# Designing a minibinder against a VapC family toxin

The target is a VapC family toxin from a type II toxin-antitoxin system of Microbacterium. Such toxins are typically ribonucleases held in check by a partner antitoxin.

Target sequence: MIYVDSCLVIYAVERDDETGDRARAALSATDTPLATSPLVMLEALVKPMRDADAEAQVRMWSAFDQFELLPVDADAYLDAALLRARHRSLRTADALHLAVARHAGCTALWTNDSRLAEASGGLAVDVIRAG

We start from this 63-residue, two-helix binder: MSLEEELEELRDQIVENLEKVADIFDSGPDDGDSDEAIFRLLNRIVELYKQIKAVKRKIAEEQ

Modelled complex:
Amino acid sequence: MIYVDSCLVIYAVERDDETGDRARAALSATDTPLATSPLVMLEALVKPMRDADAEAQVRMWSAFDQFELLPVDADAYLDAALLRARHRSLRTADALHLAVARHAGCTALWTNDSRLAEASGGLAVDVIRAG
Amino acid sequence: MSLEEELEELRDQIVENLEKVADIFDSGPDDGDSDEAIFRLLNRIVELYKQIKAVKRKIAEEQ
């Protein structure tokens, strides 16, 4: 199972350029089950909700059809805090994505951030830049 | 209620829960009760999403 972070989902839906093409290609190229979490839903839907953009919301809902949705519990939140203590450049959202992916037993975390890869012990893969 | 209307209702419920989570984040971390509320809301979203998957499967079978 592969955990997909918010940037990948957002790029696949919203970007019409090479970054969007790479995100869509990554998501379509694998037979491995894809997963995400309600945190990704929040990050992806906040702007469409604030803009009252029903069409953008429909596109995001369509993108989420391909994912299993993983729970976020208190242990994941604690582990994210510990990860940030060890890796001071790691953002809270990235630490939570990593903690959720680890707790679910995901074999990879797909992202566009190579610094997350360093904090992850090899779990996180930058699928946009690594090509 | 039609399956399409049921799907829309479930999506609306997820959006309502996401708005509550966003409101808690916008208020800032002021106590531990906020963390528990966020996790309860997020787990409710997971439950609603499972129901969406079931409804979509029924729609595909009726088409």

The site is a largely hydrophobic, helical surface. The target's P38, M41, L42, M49, W61, F64 and Y77 join loop residues such as L69 and V72, with R50 and D65 supplying charge. All structures and binding changes here are predicted by a computational model, and none is measured.

Each round mutates the working design, meaning the best binder so far. Mutations are always in the binder.

## 1. F39->L, L42->I, Y49->E

On helix 2, F39 rests against the target's D73, A74 and Y77, and L42 against its P38, L39 and V72. Y49 contacts the target's M41, F64 and L69 and hydrogen-bonds to the backbone of F64 and F67.

What these mutations do, basically, is reduce predicted binding sharply. The model cannot place the variant reliably, so its contacts are unknown. Putting a charge into the hydrophobic surroundings of position 49 is one plausible cost.

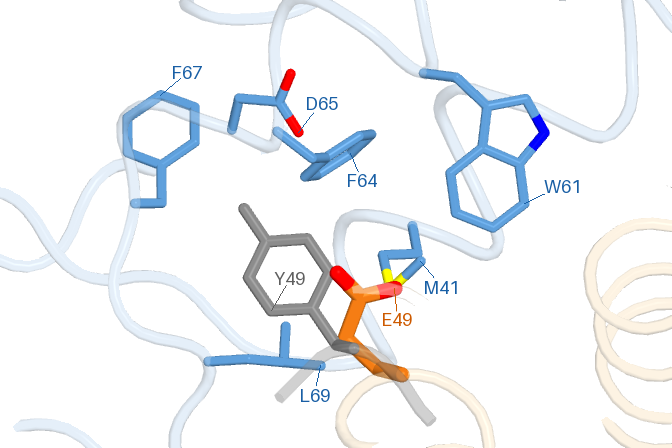
Y49->E beside the target's M41, F64, F67 and L69, with the old side chain gray, the new one orange and target residues blue. These views use one predicted model apiece and draw its polar contacts as dashes; the description keeps to bonds found in a majority of the models.

## 2. R11->A, D26->H, I45->V

On helix 1, R11 lies against the target's W61, and D26 forms a salt bridge with its R50. I45, on helix 2, touches the target's P38.

On evaluation, this binder is predicted to bind more weakly than the working design. Its placement is uncertain, but two shortened side chains and a missing negative charge could each contribute.

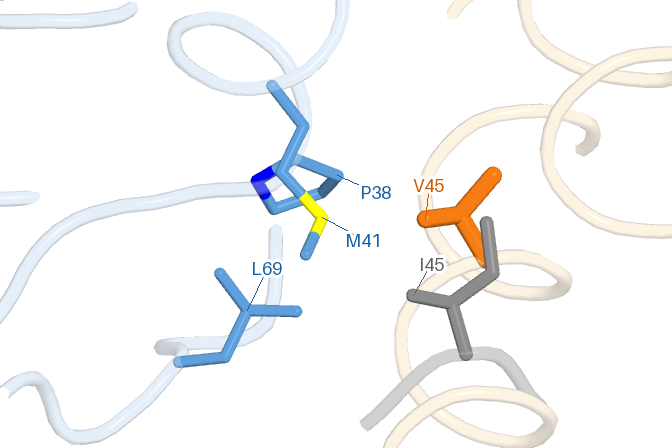
I45->V with the target's P38, M41 and L69.

## 3. R11->H, V15->T, K53->E

R11 and V15 meet the target's W61 and M49, respectively. K53, on helix 2, hydrogen-bonds to the backbone of the target's D65 and F67.

This variant is expected to lose much affinity for the target, and no dependable structure emerges. Glutamate cannot donate lysine's hydrogen bonds and may be repelled by D65, though its effect is not isolated.

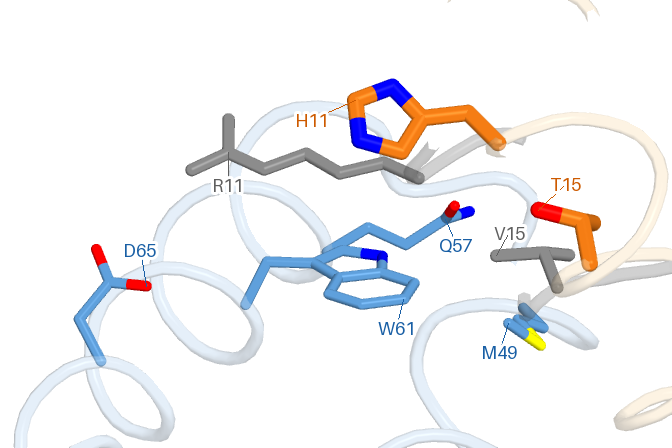
V15->T and R11->H with the target's M49, Q57, W61 and D65.

## 4. I14->L, V15->A, D35->E, L42->S

I14 touches the target's W61, V15 its M49 and D35 its Y77. The binder's L42 covers the target's P38, L39 and V72.

In the presence of these mutations, modelled binding appears diminished. The binding mode is unresolved, but small, polar serine seems a poor substitute for leucine against nonpolar neighbours.

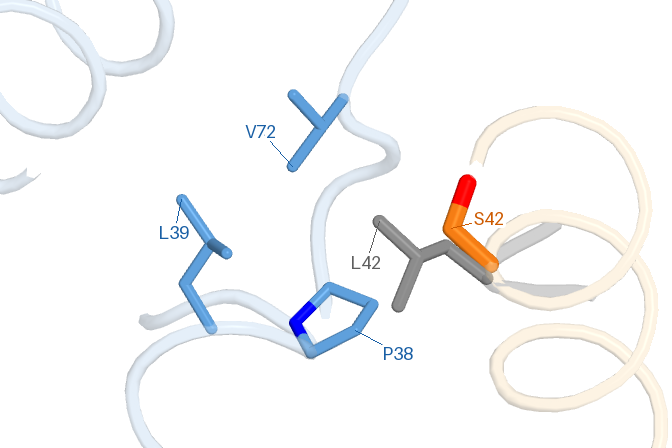
The binder's L42->S with the target's P38, L39 and V72.

## 5. R11->I, E19->K, F25->A, L42->Y

Along helix 1, R11, E19 and F25 contact the target's W61, M49 and L42, respectively. The binder's own L42 sits by the target's P38, L39 and V72.

This set appears to impair predicted binding, leaving no trustworthy view of the interface. Tyrosine may crowd position 42, while alanine at 25 gives up hydrophobic surface.

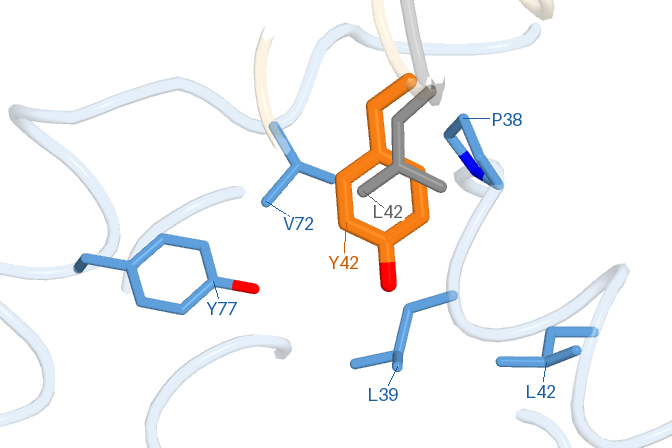
The binder's L42->Y with the target's P38, L39, V72 and Y77.

## 6. R11->L, L18->I

R11 leans on the target's W61, and L18, in the middle of helix 1, on its M41 and L42.

The pair leaves the binder's predicted hold on the target looser. Both new side chains are hydrophobic, as are these target residues, and without a reliable structure the loss is unexplained.

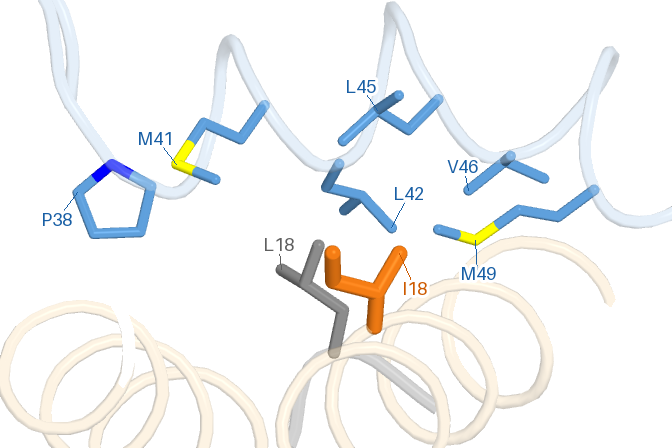
L18->I with the target's M41, L42, L45 and M49.

## 7. E19->R, N43->T, K53->R

E19 contacts the target's M49, N43 grazes its P71 and V72, and K53 bonds to its backbone at D65 and F67.

What this combination does is lower computed binding, with the binder's position left in doubt. As in round 5, position 19 turns positive, which may be unwelcome near the target's R50.

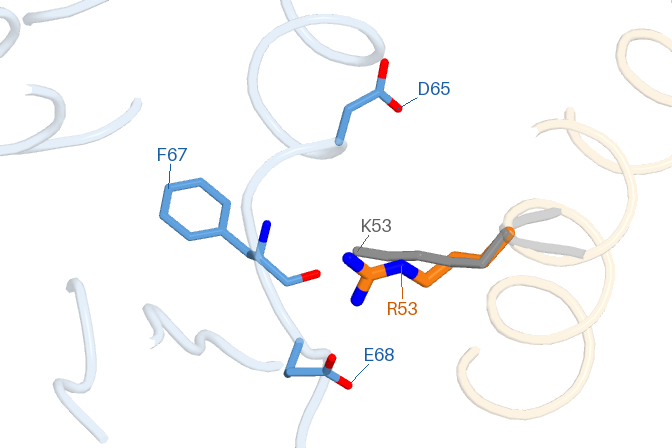
K53->R, with the variant laid onto the earlier design's pose, beside the target's D65, F67 and E68.

## 8. F39->Y, Y49->V

F39 faces the target's D73, A74 and Y77. Y49 combines contact with the target's M41, F64 and L69 with hydrogen bonds to its backbone.

This binder is predicted to bind far more weakly than the working design, and it cannot be positioned with any certainty. Valine lacks tyrosine's reach and hydroxyl, but as in round 1, position 39 changes too, so either position could be responsible.

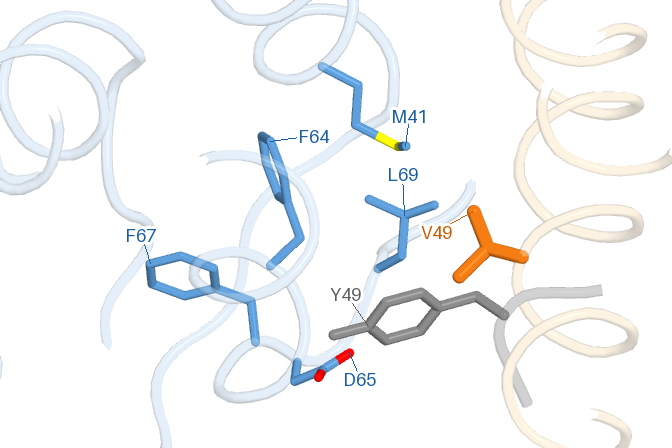
Y49->V with the target's M41, F64, F67 and L69.

## 9. R11->N, E19->K, F25->Q

These helix 1 residues touch the target's W61, M49 and L42, in that order.

The variant is expected to lose affinity. No credible arrangement of the complex is found, though the charge reversal at 19 and the loss of a nonpolar ring at 25 are both suspects.

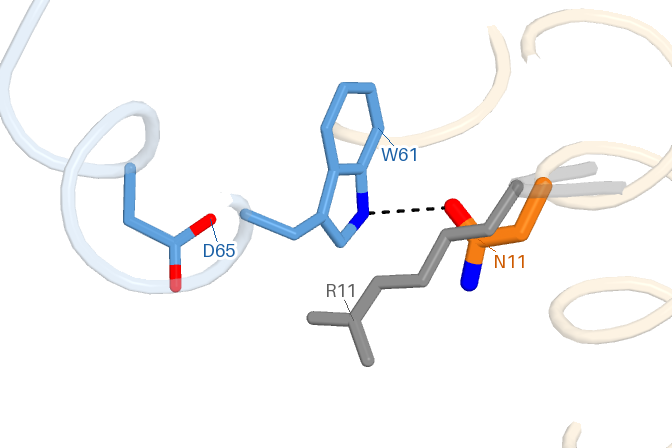
R11->N with the target's W61 and D65.

## 10. D35->Y, V46->L, K53->T, K56->N

On helix 2, D35 meets the target's Y77, and V46 its P38 and L69. K53 bonds to the target's backbone, and K56 forms a salt bridge with its D65.

With these mutations present, predicted binding appears diminished. The new contacts are unknown, but removing both lysines plausibly leaves D65 and the neighbouring backbone without partners.

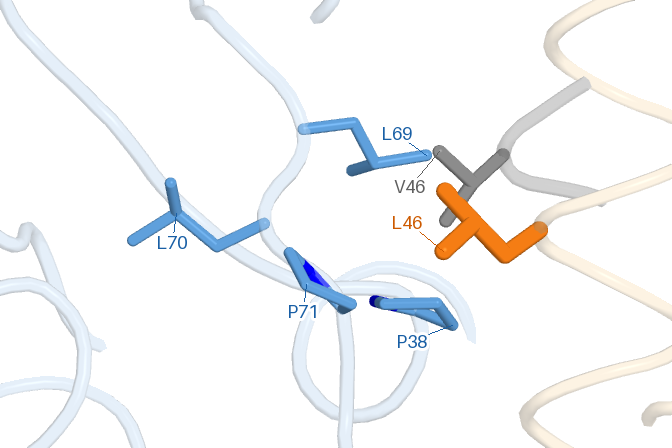
The binder's V46->L with the target's P38, L69, L70 and P71.

## 11. V15->Y, D35->A, F39->I

V15 touches only the target's M49. D35 lies against the target's Y77, and F39 against its D73, A74 and Y77.

These mutations appear to improve predicted binding, and the variant becomes the working design. Y15 spreads across the target's L45, M49, Q57 and W61 and hydrogen-bonds to the last two. A35 stays against Y77, and I39 keeps A74 and Y77. Elsewhere, the binder's E19 gains a salt bridge to R50 and its I52 reaches W61, while K56 loses some contact with D65.

Tyrosine probably fills space that valine left empty, offering both a ring and a polar tip. Still, the three mutations share the credit.

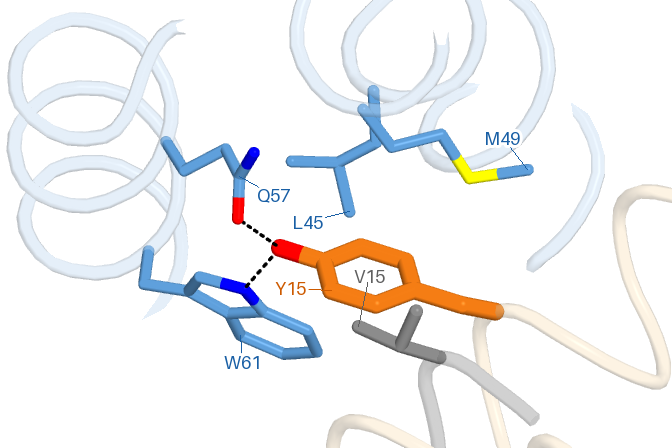
V15->Y with the target's L45, M49, Q57 and W61.

## 12. L18->I, Y49->N

L18 now contacts the target's M41, L42 and L45. Y49 touches its M41 and L69 and retains the backbone hydrogen bonds.

The pair leaves the modelled hold on the target tighter, and both mutations are carried forward. I18 shifts to the target's L42, L45 and M49. N49 keeps only L69, and the binder's F25 leaves the target's L42.

These contacts do not explain the gain. They do show that Y49 is dispensable in this design. L18->I also featured in round 6, so its value may depend on the accompanying changes.

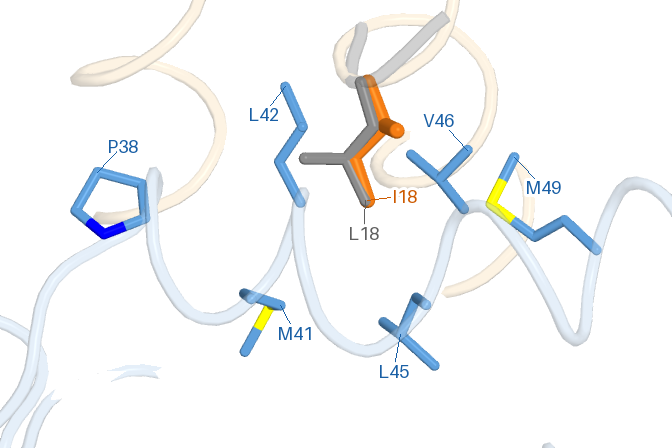
L18->I with the target's M41, L42, L45 and M49.

## 13. I14->V, A22->K, D30->E, D33->P

I14 touches the target's M41 and W61, while A22 only brushes its L42 and R50. D30, in the loop, and D33, early in helix 2, have no lasting target contact.

What this set does is boost predicted binding, giving a new working design. V14 keeps W61, and K22 lies along the target's L42 and V46, despite the like charge of nearby R50. E30 skims the target's R84, and P33 makes no steady contact. The binder's K53 settles closer against D65, while F25 loses a contact with the target's L39.

Lysine's long hydrocarbon stem may cover surface that alanine cannot, and proline may steady the start of the helix. Neither idea is tested alone.

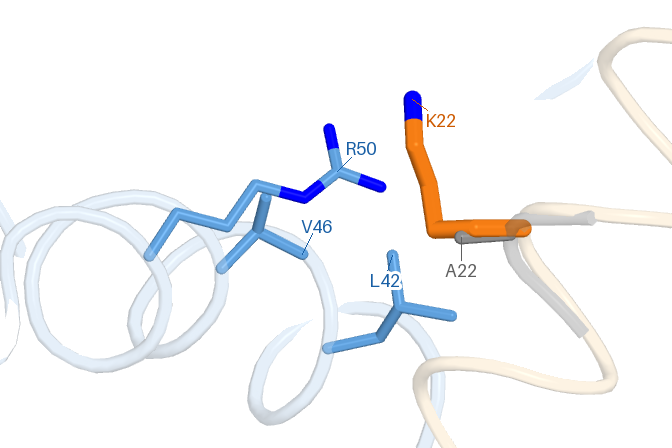
A22->K with the target's L42, V46 and R50.

## 14. R11->Q, K22->Y, I39->L, N49->F

R11 contacts the target's W61, K22 its L42 and V46, I39 its A74 and Y77, and N49 its L69.

This binder is computed to bind more weakly than the working design. Q11 and Y22 keep the same partners, L39 adds the target's V72 and D73, and F49 adds its M41 and F64. The binder's I38, however, loses Y77. The bulkier residues may disturb how the helices sit: touching more residues need not mean fitting better.

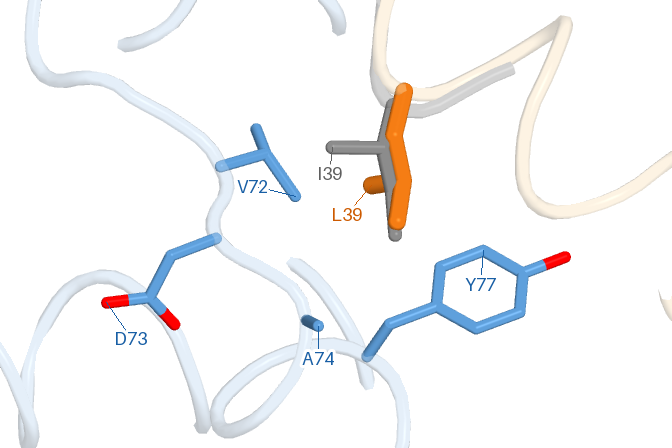
I39->L with the target's V72, D73, A74 and Y77.

## 15. R11->Q, A54->E

R11 rests on the target's W61, whereas A54, on helix 2, has no persistent target contact.

The variant is expected to keep about the same affinity, and the working design stands. Q11 still meets W61, and E54 stays out of the interface. Position 11 apparently needs no charge here, which suggests that the loss in round 14 comes from the other mutations.

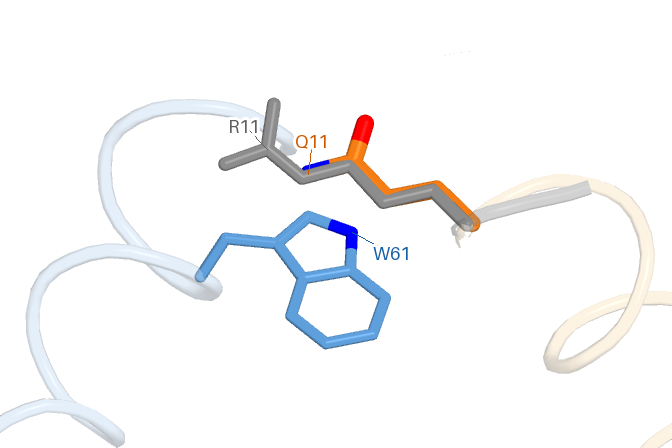
R11->Q with the target's W61.

## 16. R11->Q, F25->L, K53->R

R11 contacts the target's W61, and F25 only grazes its L39, Y77, T92 and L96. K53 lies against the target's D65 and bonds to the backbone of D65 and F67.

In the presence of these mutations, predicted binding appears essentially unaffected, so none is adopted. Q11 and R53 preserve the old contacts, and L25 makes no steady ones. Arginine seems able to donate the same hydrogen bonds as lysine, and position 25 now appears peripheral.

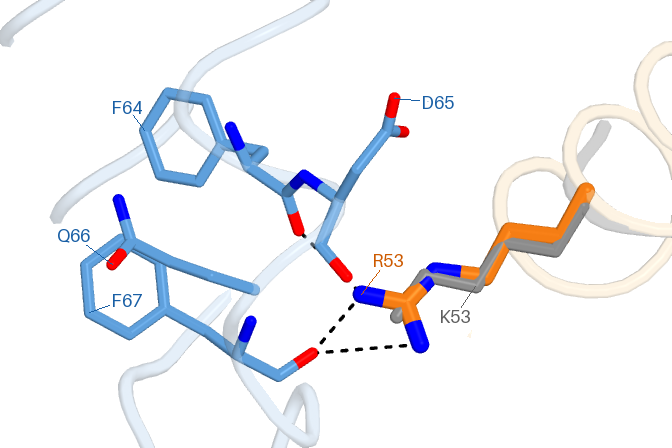
K53->R with the target's F64, D65, Q66 and F67.

## What the target wants from a binder

The best design combines the mutations of rounds 11, 12 and 13. It has a confidently modelled interface and is predicted to bind far better than the starting design.

Final sequence: MSLEEELEELRDQVYENIEKVKDIFDSGPEDGPSAEAIIRLLNRIVELNKQIKAVKRKIAEEQ

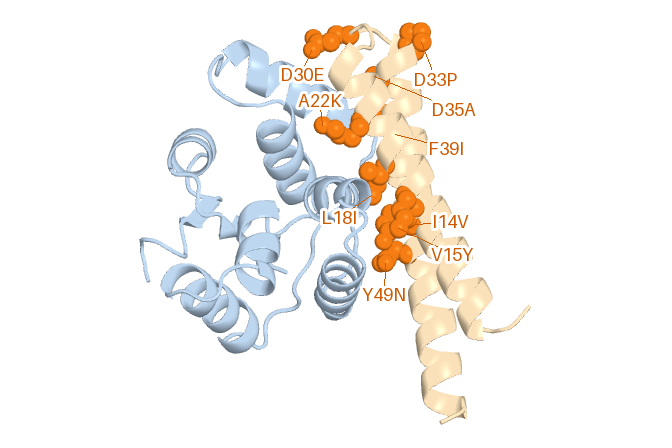
The whole final complex, with the target pale blue, the binder pale orange and side chains that differ from the start as orange spheres.

On helix 1, the predictions favor tyrosine at 15, with nonpolar contact and hydrogen bonding around the target's Q57 and W61. Binder residues V14 and I52 also meet W61, as does position 11, where arginine or glutamine serves. I18, V21 and the stem of K22 cover the target's hydrophobic patch around L42.

On helix 2, they favor small or aliphatic side chains: A35, I38 and I39 against the target's Y77, and the binder's L42, I45 and V46 around P38. N43 bonds to the backbone of the target's V72, and asparagine suffices at 49. The target's D65 region suits positive donors, with lysine or arginine at 53 and lysine at 56.

The predictions argue against a positive charge at 19, removing the positive charge at 53, replacing leucine at 42, or adding aromatic bulk at 22 and 49 together. These cautions all come from combined mutations, so they remain inferences about the individual positions.